Scientist: The target is a death domain-containing protein from Lepeophtheirus salmonis, possibly just one domain of it.

Target sequence: MNEFNVEDLCLELTKKCVSWRRLGTMCDFSYACLDRLYGDCDNDDAIMIHKILVRWILCRDKEATYFALKKILEELGQDASIVFESWMSRNLALT

Starting minibinder: SLSRRERRRRMALQILEESRRSLEEDVRRGRYARDPEALERAERLVELLVKALARYGEPEERRRAEELLREIRELKEEIERA

Predicted starting complex, target first:
């Protein structure tokens, strides 16, 4: 899964104002962990979203699949689902 | 080059397998009567997989994706009639 541009995904999620707290919760991180991580991000939501996804990929390893990510983003709402679909289209159908 | 194309193919096939399994489970649980937008999202993803496997998959792999897309569209018609 880390073969594709996760940074692009994180920027697009930030543009849609996806909550890093909700994303982190859906990725099964505790509030204490999320608050500590955010303190290290200088209040930069894009950096926080990126850290959450990178840690999720590392922690879940084989279970961090594109379909698992799809399910997480769908739970966050329609804007996050649209971002995922556009990102997936670029990763699958590039010419 | 070849490594990237093969990784895309493997990714597409993995997502196809997961999509089929998820569709079958969601049908058994009656999800799409409650949440027809979930079926629309499933259709759009499988449409991407058909395009991807048409470009770099084996003919049998493309046919598997096309079959799943047809199944989703038939299910959409059944739900619209109900």
């Amino acid at each position: 899964m880390n073969e594709f541009n996760v940074e692009d995904l994180c920027l697009e999620l930030t543009k849609k104002c996806v909550s890093w707290r909700r994303l982190g919760t859906m990725c099964d991180f505790s509030y204490a962990c999320l608050d500590r991580l955010y303190g290290d991000c200088d209040n930069d939501d894009a950096i926080m979203i990126h850290k959450i996804l990178v840690r999720w990929i590392l922690c879940r390893d084989k279970e961090a699949t594109y379909f698992a990510l799809k399910k997480i983003l769908e739970e966050l709402g329609q804007d996050a689902s649209i971002v995922f679909e556009s990102w997936m289209s670029r990763n699958l159908a590039l010419t | 080059s070849l490594s990237r194309r093969e990784r895309r193919r493997r990714m597409a096939l993995q997502i196809l397998e997961e999509s089929r399994r998820s569709l079958e489970e969601d049908v058994r649980r009656g999800r799409y009567a409650r949440d027809p937008e979930a079926l629309e999202r499933a259709e759009r993803l499988v449409e991407l997989l058909v395009k991807a496997l048409a470009r770099y998959g084996e003919p049998e792999e493309r046919r598997r994706a096309e079959e799943l897309l047809r199944e989703i569209r038939e299910l959409k018609e059944e739900i619209e009639r109900a």

Colleague: All structures and binding effects here are computed rather than measured.

Scientist: The first trial is L48->I, in the binder's second helix, where the leucine packs on target S89. What happens?

Colleague: Predicted binding is essentially unchanged, so the starting design stays. Isoleucine rests on target E85 instead, and a nonpolar side chain of equal size seems acceptable.

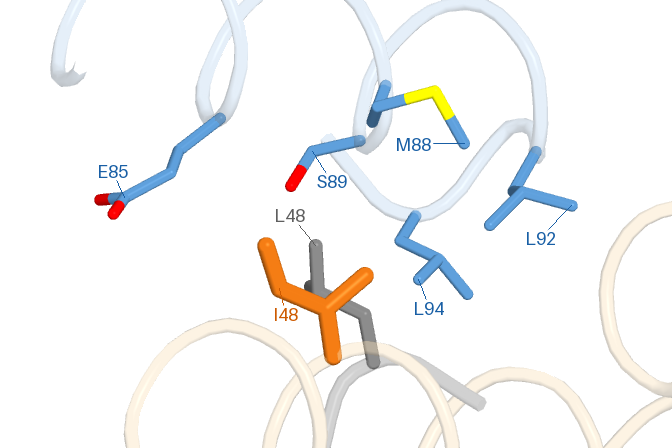
L48->I near target E85 and S89, with the old side chain gray, the new one orange and target residues blue. These views use one predicted model apiece and draw its polar contacts as dashes; the text goes by what most predictions agree on, which may be fewer bonds.

Scientist: What about M11->K in the first helix? The methionine lies against target Y66, N91 and L92.

Colleague: The modelled interface deteriorates sharply. Lysine packs on and hydrogen-bonds to Y66 but leaves N91 and L92. In this setting, the polar bond probably cannot repay the lost packing.

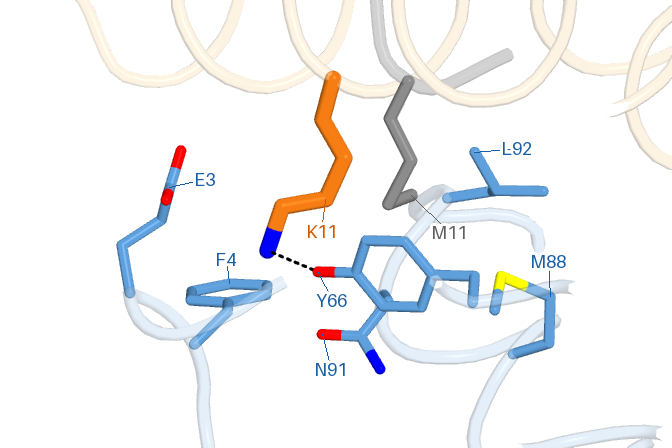
M11->K near target Y66, N91 and L92.

Scientist: And M11->E/E18->D/S22->D/R44->G? Besides the methionine's contacts, binder E18 and S22 touch target F67, and R44 forms a salt bridge with target E85.

Colleague: The calculation strongly disfavors it and finds no reliable pose. Carboxylates crowding aromatic rings or a helix-weakening glycine could be responsible.

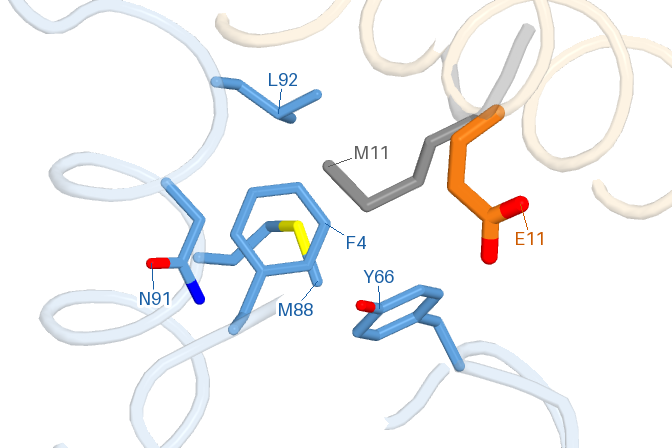
M11->E, overlaid on the earlier pose, near target Y66 and L92.

Scientist: Suppose E18->Q alone removes the charge resting on target F67?

Colleague: Predicted binding hardly moves, so it isn't kept. Glutamine still packs on F67, suggesting that the charge is dispensable there.

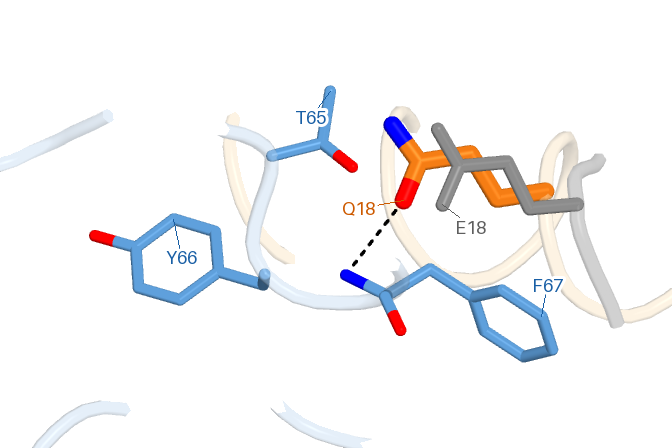
E18->Q beside target T65, Y66 and F67.

Scientist: Binder Y56, in the second helix, hydrogen-bonds to the backbone of target L92. How does Y56->I fare?

Colleague: Predicted binding is greatly reduced, with no trustworthy pose. Isoleucine has no side-chain donor, so losing that bond is a plausible cause.

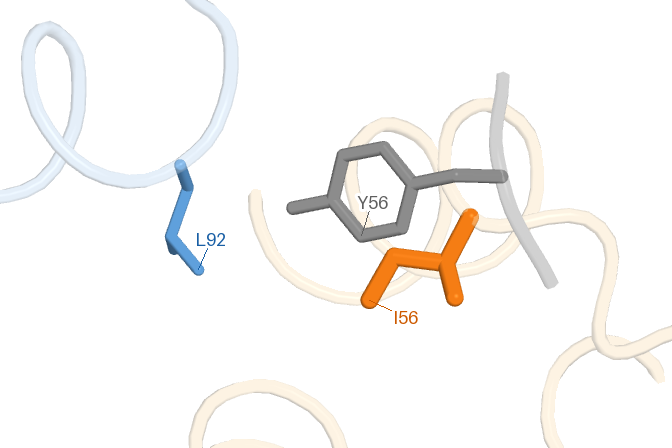
Y56->I, overlaid on the earlier pose, near target L92.

Scientist: What does L48->V do to the leucine's contact with target S89?

Colleague: The modelled interface becomes much worse. Valine touches target L94 instead. Since isoleucine is tolerated, the likely problem is shorter reach rather than branching.

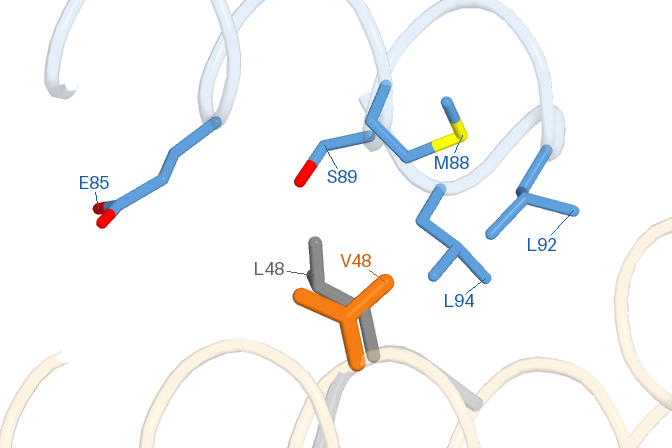
L48->V near target S89 and L94.

Scientist: In the first helix, binder R7 makes a salt bridge with target E3. What about R7->K?

Colleague: Predicted binding is improved, making this the best design so far. Lysine only grazes target N2, but binder R8 gains packing on target L92, binder L45 reaches target F67, and binder E18 hydrogen-bonds to target T65. The benefit may come from this resettling.

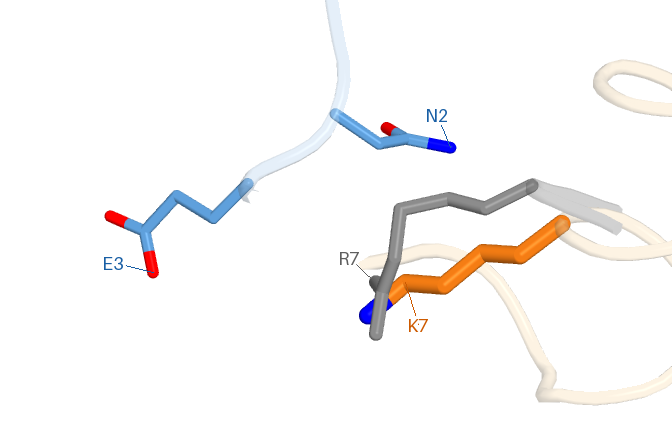
R7->K near target N2 and E3.

Scientist: Building on that, S19->P/L49->V/R55->K/Y56->H? Binder S19 brushes target F67, L49 has no steady partner, and R55 and Y56 bond to the backbone of target A93 and L92, respectively.

Colleague: It is heavily disfavored by the calculation. Both backbone bonds survive, proline packs on F67, and valine remains unengaged, while binder L45 loses target K70. Proline may distort the first helix, though nothing isolates it.

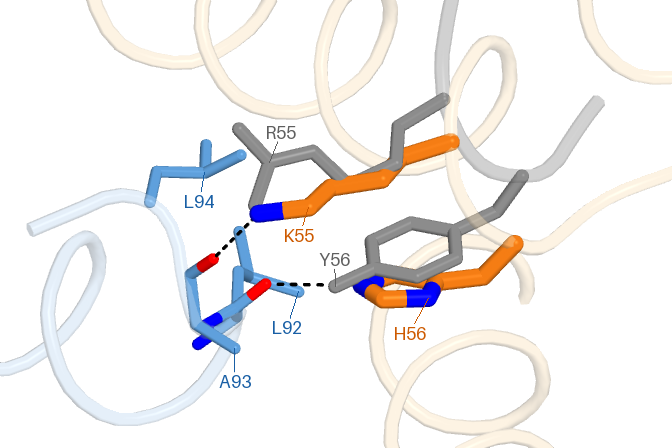
Y56->H and R55->K beside target L92, A93 and L94.

Scientist: Next is S22->Y/R41->M/L45->I/A52->D. On the target, the serine touches F67, the arginine pairs with E74, the leucine covers F67 and K70, and the alanine meets L92.

Colleague: The modelled interface deteriorates severely, leaving no dependable pose. Aspartate against a leucine and bulky tyrosine in a serine's space are both suspects.

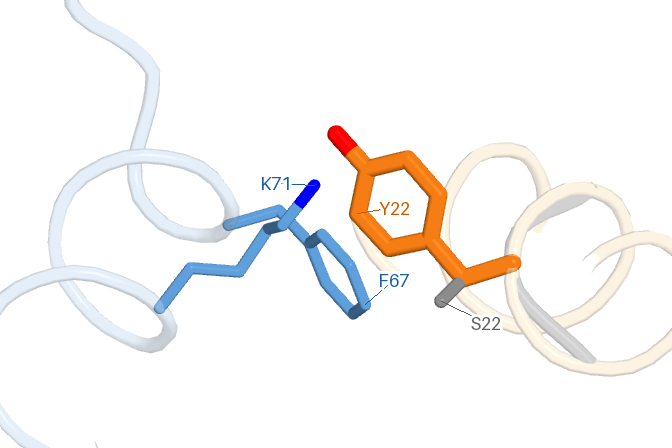
S22->Y, overlaid on the earlier pose, near target F67 and K71.

Scientist: How does M11->K behave with binder K7 present? Methionine still packs on target Y66, N91 and L92.

Colleague: Predicted binding falls steeply. Lysine merely skims target E3, Y66 and N91, and the recently gained contacts of binder R8 and E18 with L92 and T65 disappear. Apparently nothing here compensates for the lost packing.

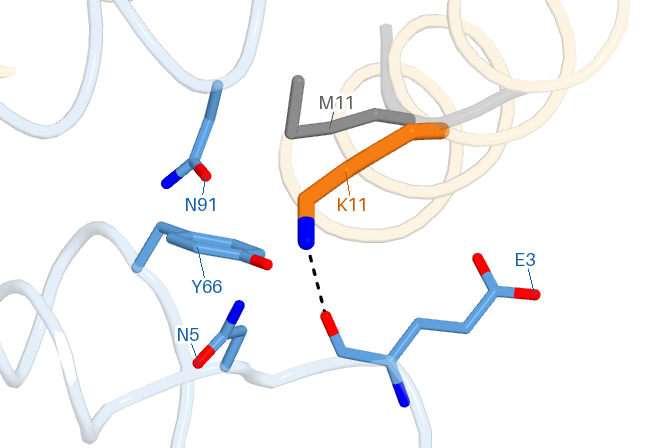
M11->K near target E3, Y66 and N91, with the old binder overlaid on the new pose.

Scientist: Consider E18->R/L45->E/L48->F/K51->E. The original residues contact target T65 and F67, F67 and K70, S89 and L94, and L94, in that order.

Colleague: The calculation goes strongly against it, and no pose is convincing. Glutamate may spoil the nonpolar contact with F67, or phenylalanine may be too large.

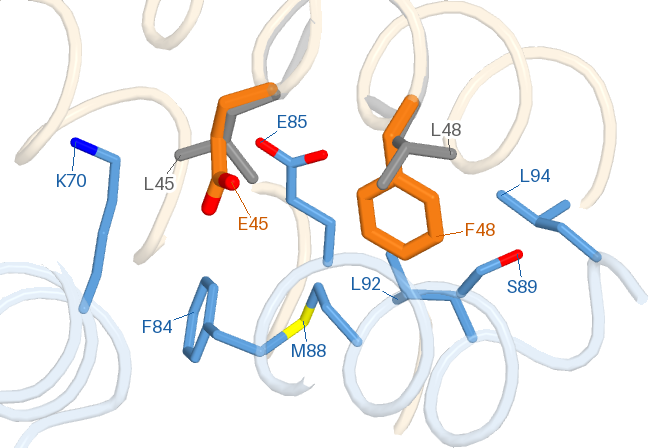
L48->F and L45->E, overlaid on the earlier pose, near target K70, M88 and L94.

Scientist: And A12->V/S19->T/L45->M/K51->R? Binder A12 and S19 lightly touch target L92 and F67, respectively; L45 packs on target F67 and K70, and K51 on target L94.

Colleague: Predicted binding is reduced. Valine packs on L92, methionine trades F67 for target F84, and threonine and arginine keep their predecessors' partners. Binder M11 loses target N91 and binder I15 loses target M88, so added bulk may displace existing packing.

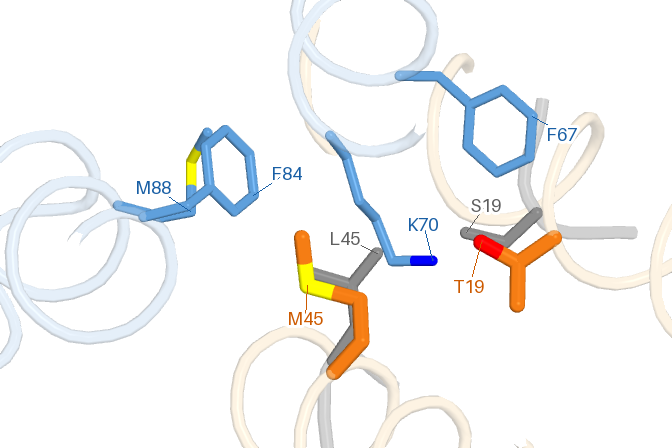
L45->M and S19->T near target F67, K70 and F84.

Scientist: What about K7->Q/M11->K/D35->M/R41->S? Binder K7 grazes target N2, M11 covers target Y66, N91 and L92, D35 in the loop has no steady contact, and R41 packs and pairs with target E74.

Colleague: The modelled interface improves, and this becomes the best design so far. Glutamine has no steady partner, lysine hydrogen-bonds to N91, serine bonds to E74, and the loop methionine packs on target E74 and E75. Binder D26 also gains a salt bridge with target K71. Removing an acid near two glutamates may help offset the lysine's cost, but no single mutation can take the credit.

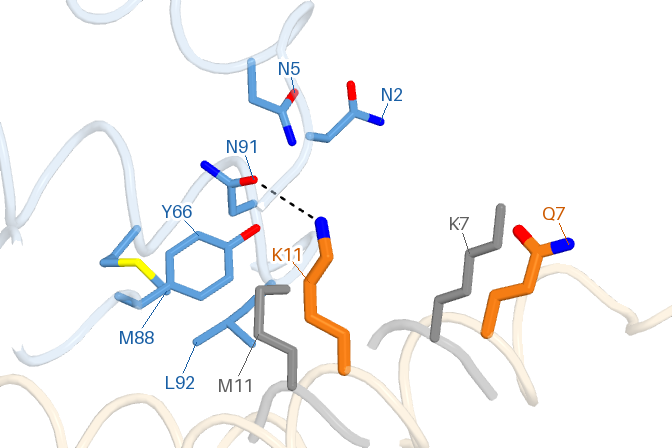
M11->K and K7->Q near target N2, Y66 and N91.

Scientist: Binder S19 now packs on target F67. What does S19->N do?

Colleague: Predicted binding drops drastically, without a credible pose. The larger polar amide may fit poorly against the ring.

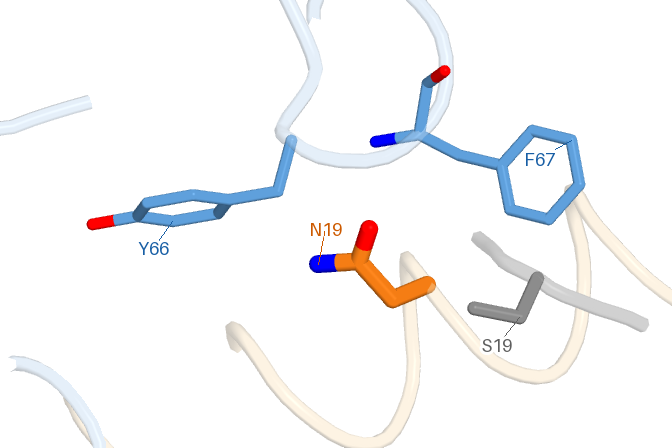
S19->N, overlaid on the earlier pose, beside target Y66 and F67.

Scientist: Serine at binder position 41 hydrogen-bonds to target E74. What if S41->R restores the arginine?

Colleague: That is strongly disfavored by the calculation. Arginine packs on E74 without a salt bridge, binder M35 loses target E74 and E75, and binder A38 loses its backbone bond to target K70. A small residue here probably lets the loop approach.

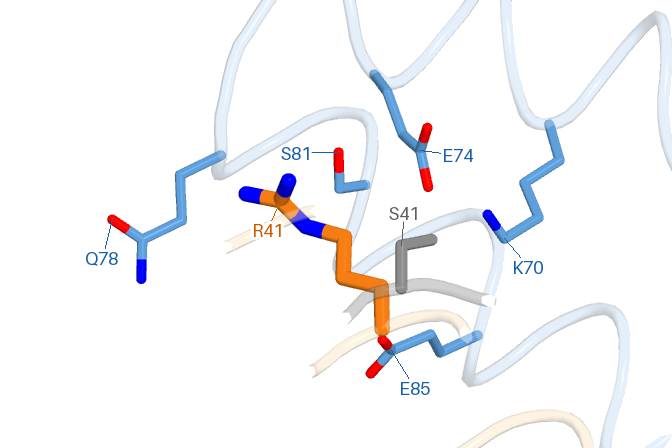
S41->R near target K70 and E74.

Scientist: Then E18->K/M35->D/A38->E/S41->F? The glutamate touches target T65 and bonds to the backbone of target Y66; the others hold those contacts with target K70, E74 and E75.

Colleague: The modelled interface worsens greatly, with no reliable placement. Charge repulsion from aspartate and crowding from phenylalanine are plausible, but inseparable here.

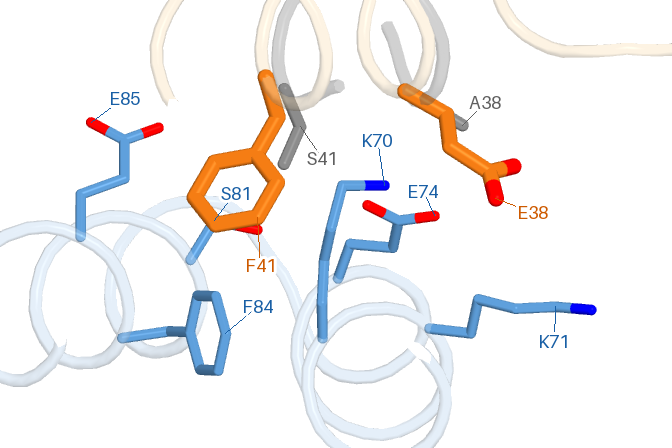
S41->F and A38->E, overlaid on the earlier pose, near target K70, K71 and E74.

Scientist: Binder A42, in the second helix, makes only slight contact with target F67 and K70. How about A42->M?

Colleague: Predicted binding is reduced. Methionine packs on F67, but binder A38 loses its backbone bond to K70, perhaps because the extra bulk pushes the helix away.

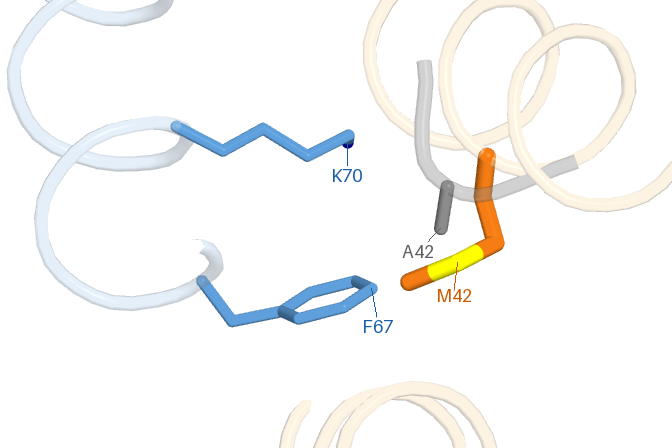
A42->M beside target F67 and K70.

Scientist: And I15->L/E18->D/R31->E/L48->F? On the target, I15 packs on Y66 and M88, E18 meets T65 and Y66, and L48 covers M88, S89 and L94. The loop's R31 sits by K70 and K71 and forms salt bridges with E74 and E75.

Colleague: The calculation disfavors it by a wide margin and yields no secure pose. Reversing the charge facing two glutamates is a likely contributor, though altered packing could matter too.

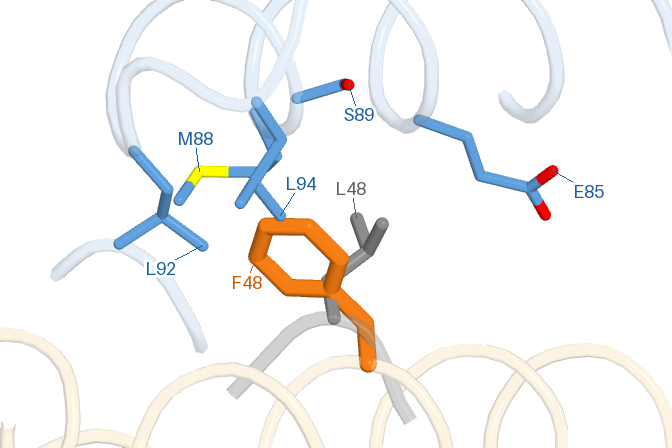
L48->F, overlaid on the earlier pose, near target M88, S89 and L94.

Scientist: Which design comes out best, and what does this target want?

Colleague: The best overall carries R7->Q/M11->K/D35->M/R41->S relative to the start, and its predicted interface is confident.

Final sequence: SLSRREQRRRKALQILEESRRSLEEDVRRGRYARMPEALESAERLVELLVKALARYGEPEERRRAEELLREIRELKEEIERA

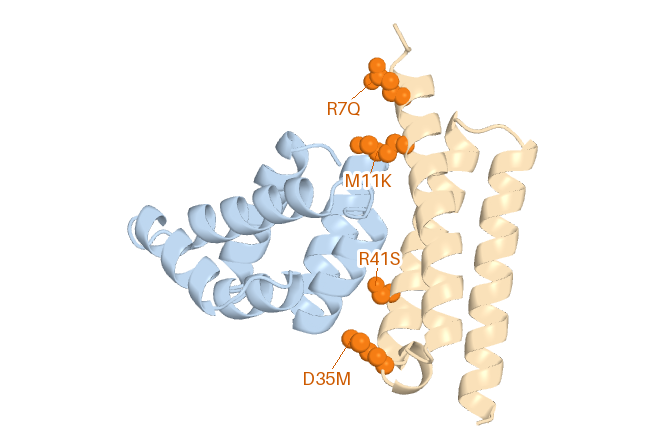
The final complex, with the target pale blue, the binder pale orange and the changed side chains as orange spheres.

The predictions favor nonpolar binder residues at 15, 45, 48, 49 and 52 over target Y66, F67, M88, L92 and L94, with leucine-sized reach at 48. Small residues at binder 19, 22 and 42 appear to suit the space around target F67. Near target E74 and E75, the favored arrangement is binder R31 and R34 for salt bridges, M35 for packing, and a small hydrogen-bonding S41. Binder D26 and R44 complement target K71 and E85.

At the other end, binder R55 bonds to the backbone of target A93. Binder Y56 is worth keeping, given the predicted cost of isoleucine, although it is not among the final contacts. The predictions argue against valine at 48, asparagine at 19, added bulk at 41 or 42, and lysine at 11 without its accompanying mutations.